The binder covered a surface of β-strands and adjoining loops, mostly near the C-terminus of a glyoxalase/bleomycin resistance/extradiol dioxygenase family protein from Methanococcoides. Methionines and aromatic side chains lay there among charged ones.

Target sequence: MIKNTWVNLPVKSLNDSVEFFEKLGFKFNKQFDATNMLLNDNTMVTLVEEPQFKEFAQKEVADTKTTAEAVLVLQIESKDAVNELVDKAISLGAKETRDPHEHGPMFGRSFEDLDGHVWEVFFMNEDEMSKNDEC

Starting nanobody sequence: QVQLVESGGGLVQPGGSLRLSCAASGFTISNYWMYWVRQAPGKGPEWLSHMKPGSNTGKYTDSVKGRFTISRDNAKNTLYLQMNSLKPDDTAVYYCVAISIRSIFLYYWGQGTQVTVSS

Predicted structure:
């Protein structure tokens, strides 16, 4: 059974990326490596500068201007939380590459971070089906 | 290619029952957020029921709770909606909707099946 997950993301500047994600409100584990971004109790993103990432992966780092190697998807607590996170990311230099999507109980937005990694952020209204709310 | 095909609609008298099926191809339904949605003439879509990826527990709106039961047969890759105690207000086109766990911008709608509740 898988207990913990670490995803290593290559970045061009560790300091710039840590600052970006800290300003977005992401927490880093101060008891270990300051580059481990905590998504929840069991899932972490480790920011790794490109030369070290190339050594770990034994492959070239993808050129995110023209390719994508992964999309990170975050389910979060409310539509307001989605908007606050993505609006803040854009203000800090991220790029919004797709229009917001709203389909019934689901609201989602997307951005590219400073290194061009694609993040999707969404809220799914799972608990209000019983009210037959206008979504 | 991804495809959702609803079937099992038809004309039924008030108090009757129907079982809707949604046969999926091109993807594994247990990995998707699976919804039943209905749309009556002149009204907006109503999201009635769903099952989460990997779960066998259904959620329901108040208007159908206790009367409708969502279920999934993973071996047949098919979603079901058992509809009991049907009312004229249940008359609508019923759609199966799949929302991907891989990207929330990947979603699929079936073409719908008509349910008519009338004496």
């Amino acid at each position: 059974m898988i207990k913990n997950t670490w995803v290593n993301l290559p970045v061009k500047s560790l300091n710039d990326s840590v600052e970006f994600f800290e300003k977005l409100g992401f927490k880093f584990n101060k008891q270990f490596d300051a580059t481990n971004m905590l998504l929840n109790d069991n899932t972490m993103v480790t920011l790794v500068e490109e030369p070290q990432f190339k050594e770990f992966a034994q492959k070239e780092v993808a050129d995110t201007k023209t390719t994508a190697e992964a999309v990170l998807v975050l389910q979060i607590e409310s539509k307001d939380a989605v908007n606050e996170l993505v609006d803040k990311a854009i203000s800090l230099g991220a790029k919004e590459t797709r229009d917001p999507h709203e389909h019934g109980p689901m609201f989602g937005r997307s951005f590219e971070d400073l290194d061009g990694h694609v993040w999707e952020v969404f809220f799914m209204n799972e608990d209000e089906m019983s009210k037959n709310d206008e979504c | 290619q991804v495809q959702l095909v609803e079937s099992g609609g038809g004309l039924v008298q008030p108090g009757g029952s129907l079982r809707l099926s949604c046969a999926a191809s091109g993807f594994t339904i247990s990995n998707y957020w699976m919804y039943w949605v209905r749309q009556a003439p002149g009204k907006g879509p109503e999201w009635l029921s769903h099952m989460k990826p990997g779960s066998n527990t259904g959620k329901y709106t108040d208007s159908v709770k206790g009367r409708f039961t969502i279920s999934r047969d993973n071996a047949k890759n098919t979603l079901y909606l058992q509809m009991n105690s049907l009312k004229p207000d249940d008359t609508a086109v019923y759609y199966c909707v799949a929302i991907s766990i891989r990207s929330i911008f990947l979603y699929y709608w079936g073409q719908g099946t008509q349910v008519t509740v009338s004496s």

Binding was never measured, and every structure and effect described here came from computational prediction. Residues were numbered sequentially along each chain, not by an antibody scheme. Each variant was built on, and compared with, the parent sequence, meaning the best design so far. The starting nanobody could not be placed reliably on the target.

Once Trp33Leu in CDR1 and Tyr107His in CDR3 were introduced, binding was expected to decrease relative to the parent sequence. Both shrank aromatic side chains, but neither complex was defined well enough to identify a lost contact.

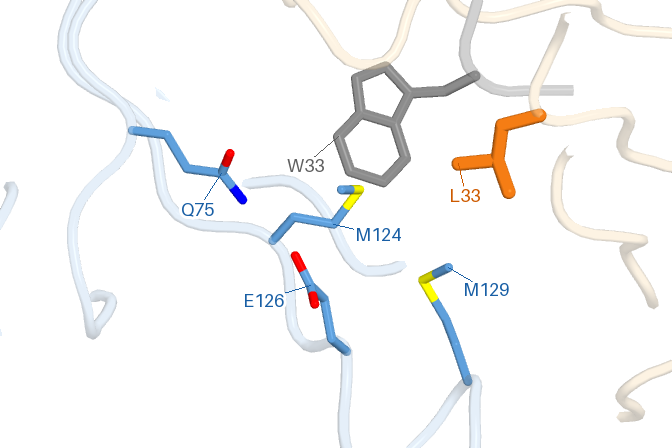
Trp33Leu near target Gln75, Met124, Glu126 and Met129, with the old side chain gray, the new one orange and target residues blue. Throughout, dashed lines are the polar contacts of just the one model drawn; the text counts only contacts that most of the models share.

With Ser103Ala, Ile104Val and Phe105Ser in CDR3, predicted affinity fell. All three side chains became smaller, and the binder's position remained uncertain.

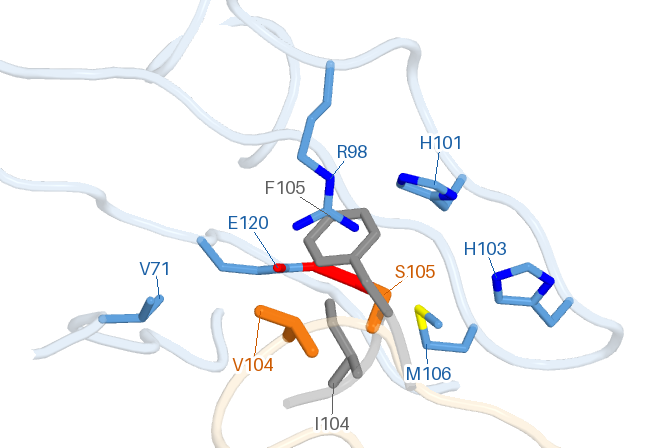
Ile104Val and Phe105Ser near target Arg98, His101 and Glu120, with the old binder superposed on the new pose.

Lys52Glu in CDR2 and Ile99Trp in CDR3 seemed to leave modelled affinity about where it was. A charge reversal and a bulky ring together produced no clear binding mode, and the parent sequence was kept.

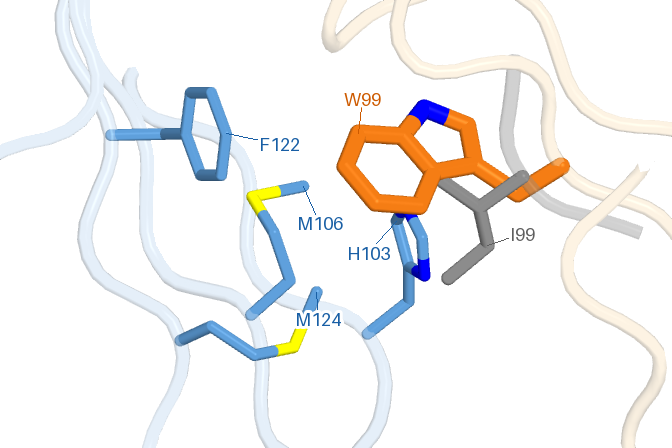
Ile99Trp near target His103, Met106, Phe122 and Met124.

For the Ile99Leu and Phe105Leu variant, binding was expected to weaken. Both sites stayed hydrophobic, although position 105 lost its ring. No dependable contacts explained the decline.

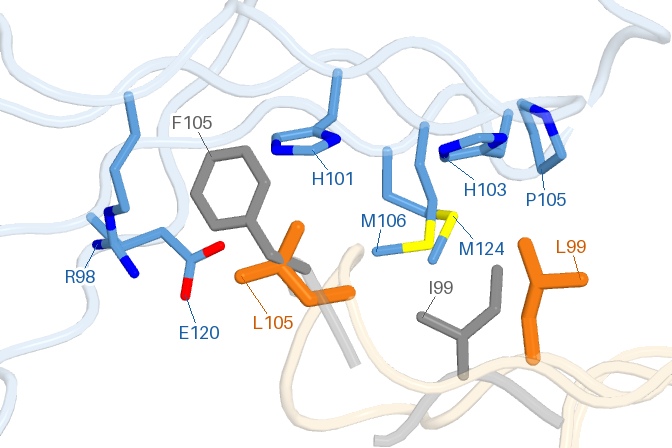
Phe105Leu and Ile99Leu near target Arg98, His101, Met106 and Met124.

With Ser103His and Ile104Leu, computed affinity dropped. One added an imidazole to CDR3 and the other moved a side-chain branch, but the binder's orientation stayed unresolved.

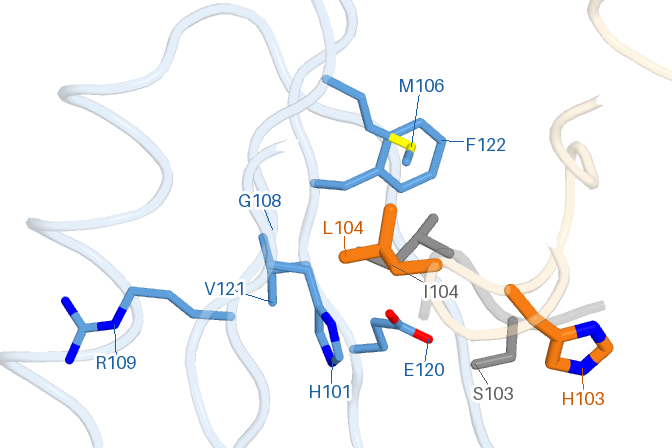
Ile104Leu and Ser103His near target His101, Met106, Glu120 and Phe122.

Ile99Leu, Ile104Glu and Phe105Tyr appeared to leave predicted affinity lower. CDR3 gained a negative charge and a hydroxyl, and without a trustworthy complex no single mutation could be blamed.

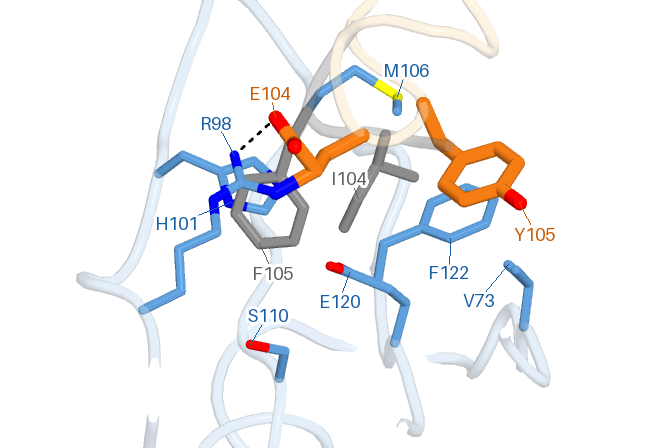
Ile104Glu and Phe105Tyr near target Arg98, His101, Ser110 and Glu120.

Once Trp33Glu and Tyr35Val were made, binding was expected to decrease. CDR1 gave up two aromatic rings, and with them potential packing surface, though no contacts could be assigned.

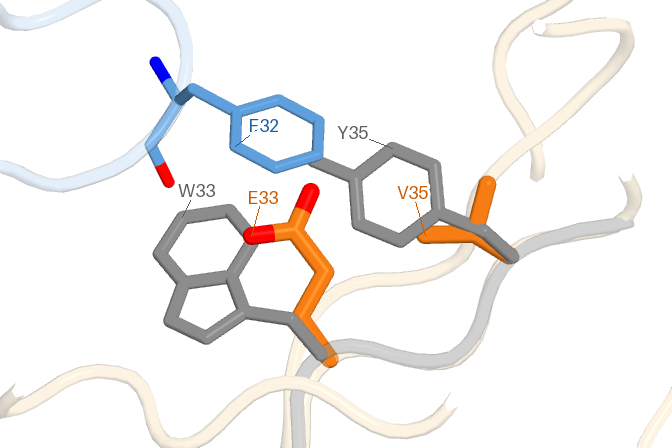
Trp33Glu and Tyr35Val near target Phe32, with the old binder superposed on the new pose.

With Tyr35Phe, Ile99Ser and Phe105Leu, modelled affinity declined. The binder lost a hydroxyl at 35, hydrophobic bulk at 99 and a ring at 105, and still had no settled position.

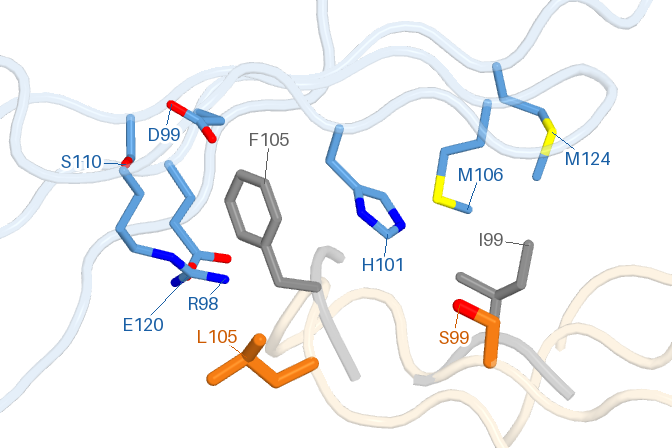
Phe105Leu and Ile99Ser near target Arg98, His101, Met106 and Met124.

Ile99Leu, Ser103Asn and Ile104Ser seemed to leave computed affinity lower. CDR3 became more polar, but the structures were too uncertain to supply a reason.

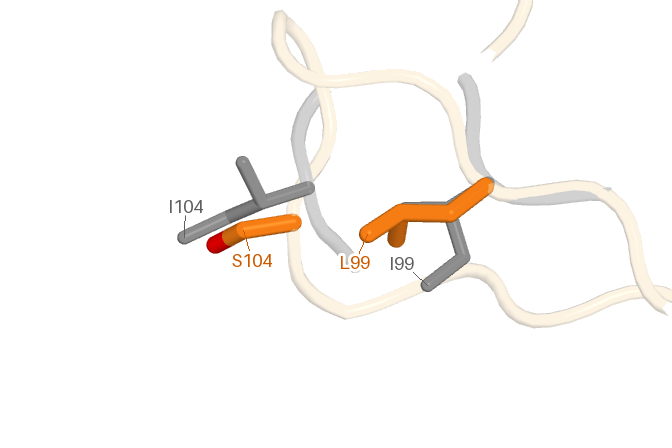
Ile104Ser and Ile99Leu, with the old binder superposed on the new pose and no target residue close enough to draw.

When Phe105Ser and Tyr107Arg were combined, binding was expected to diminish. Two CDR3 rings gave way to a small polar group and a long cation, neither with an identifiable partner.

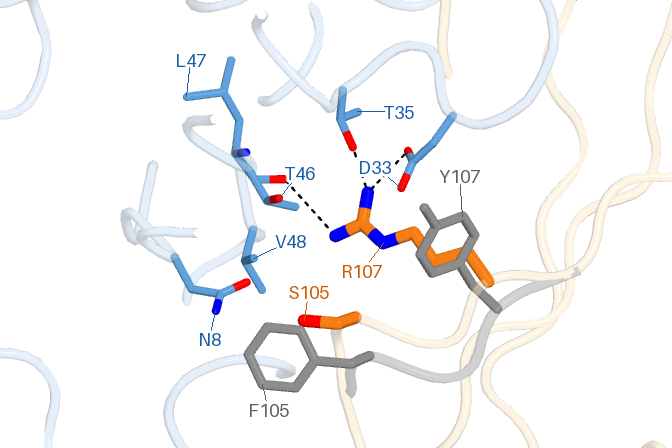
Tyr107Arg and Phe105Ser near target Asn8, Asp33 and Leu47, with the old binder superposed on the new pose.

With Ile99Val, Phe105Pro and Tyr107Arg, predicted affinity fell. The same two rings were removed, and proline would also restrict the backbone, but the interface remained undefined.

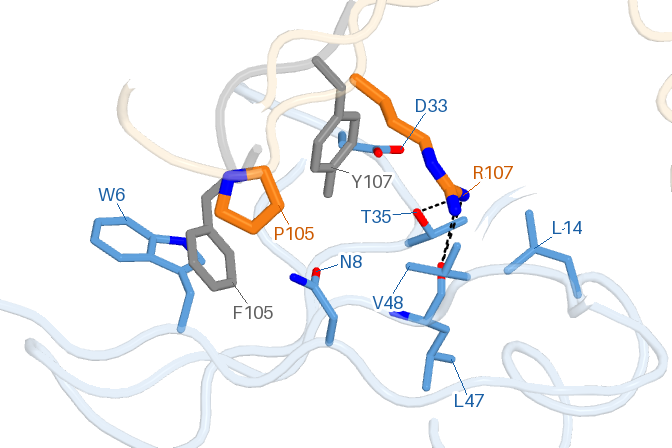
Tyr107Arg and Phe105Pro near target Trp6, Asp33 and Leu47, with the old binder superposed on the new pose.

Trp33Tyr, Lys52Asn and Ile104Val appeared to leave modelled affinity lower. Each CDR lost some bulk and CDR2 lost a positive charge, again without a credible binding mode. The starting nanobody remained the parent sequence.

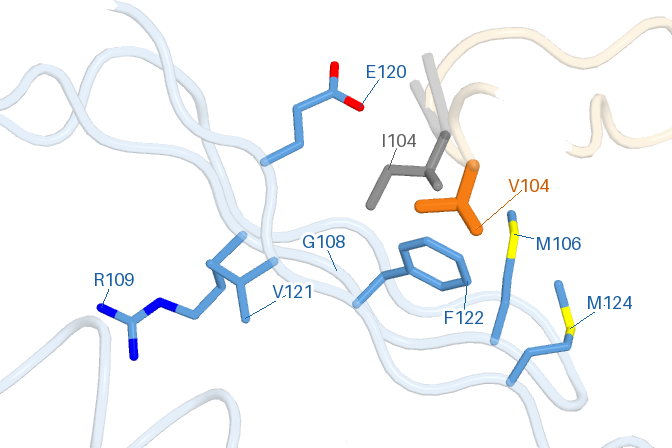
Ile104Val near target Met106, Gly108, Glu120 and Phe122.

Once Lys52Arg and Phe105Tyr were introduced, binding was expected to increase greatly, and both were carried forward. The previously unplaced binder now adopted a defined position. Its Arg52 formed a salt bridge with target Glu126, a pairing suited to the broad guanidinium group. Its Tyr105 lay against target Arg98, His101 and Glu120 and hydrogen-bonded to target Ser110 and the backbone of target Asp99. Tyrosine plausibly suited this polar site because it added a hydroxyl while keeping the ring. However, Phe105Tyr had also appeared in a variant predicted to be weaker, alongside Ile99Leu and Ile104Glu, so its value probably depended on context. Neither mutation was tested alone.

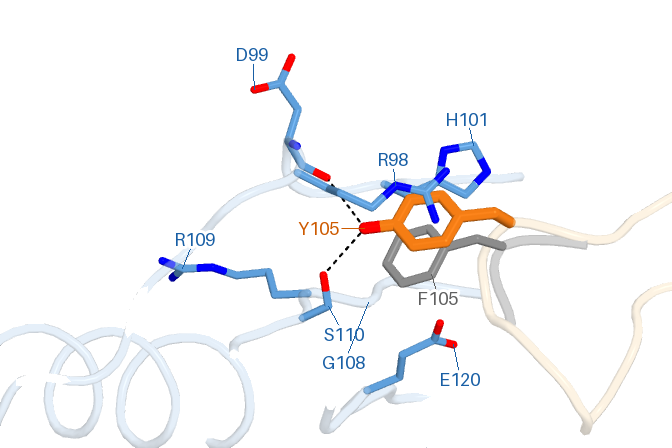
Phe105Tyr near target Arg98, Asp99, His101, Ser110 and Glu120.

With Tyr35Trp, Ile99Leu and Arg102Gln, predicted affinity rose, and this variant became the parent sequence. Binder Tyr35 had rested against target Pro105, whereas the larger Trp35 also reached target Met124 and Met129. Binder Ile99 had contacted target His103, while Leu99 met target Met124 instead. Binder residue 102 only grazed target Val73 and Glu120, before and after. Better coverage of the methionines, whose flexible side chains fit well against nonpolar groups, may have outweighed the loss of a salt bridge between binder Lys59 and target Glu126. Since Ile99Leu had featured in earlier declines, any benefit from it likely required the surrounding interface.

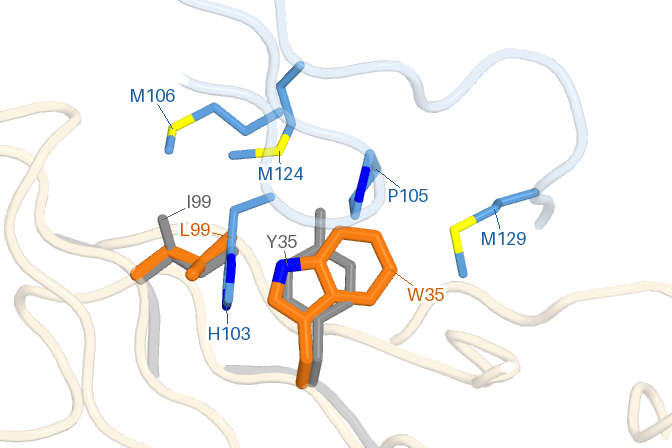
Tyr35Trp and Ile99Leu near target His103, Pro105, Met106, Met124 and Met129.

Ile101Gly and Leu106Glu seemed to leave computed affinity higher, and both were retained. Direct contacts explained little. Binder Ile101 had only brushed target Val73, Gly101 brushed that residue and target Phe122, and neither side chain at binder position 106 engaged the target consistently. Elsewhere, binder Leu99 gained packing with target Pro105 and Met106, and binder Ile104 with target His101, while binder His50 lost a hydrogen bond to target Glu126. Glycine may have let CDR3 settle closer, and glutamate may have suited an exposed position, but their effects were not separated.

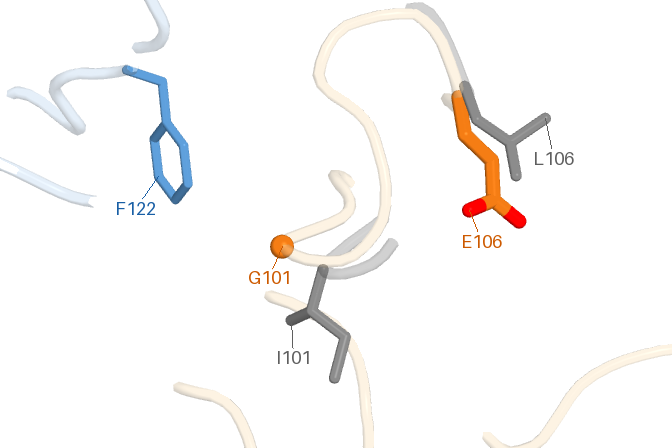
Ile101Gly and Leu106Glu near target Phe122.

This variant was the best design overall, with a confidently modelled interface and far stronger predicted binding than the start. It carried Tyr35Trp, Lys52Arg, Ile99Leu, Ile101Gly, Arg102Gln, Phe105Tyr and Leu106Glu.

Final sequence: QVQLVESGGGLVQPGGSLRLSCAASGFTISNYWMWWVRQAPGKGPEWLSHMRPGSNTGKYTDSVKGRFTISRDNAKNTLYLQMNSLKPDDTAVYYCVALSGQSIYEYYWGQGTQVTVSS

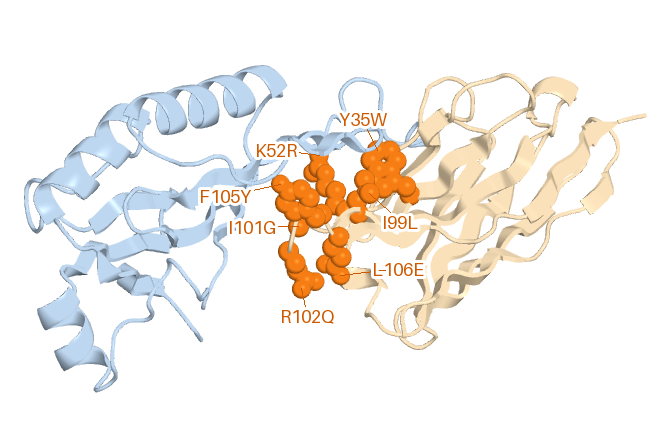
The whole final complex, with the target pale blue, the binder pale orange and side chains differing from the start shown as orange spheres.

The predictions favored hydrophobic coverage of target Pro105, Met106, Met124 and Met129, supplied by binder Trp35 and Leu99, with unchanged Trp33 and Trp47 alongside. At the polar sites, they favored arginine at binder position 52, facing target Glu126, and tyrosine at 105, bridging target Asp99 and Ser110. Binder Ile104 packed against target His101, Met106 and Phe122, among others, and its backbone hydrogen-bonded to target His101 and Glu120. Binder Tyr107 and Trp109 met target His103, while CDR2 and framework residues, including Lys59, Tyr60 and Lys65, held the target's Met129 to Asn132 stretch. Binder positions 101, 102 and 106 contributed little direct contact and accepted small or polar residues. The predictions argued against replacing binder Trp33, Ile104 or Tyr107, shrinking residue 35, or removing aromatic character at 105, although each such change was tested only in combination and on a parent sequence with no reliable placement.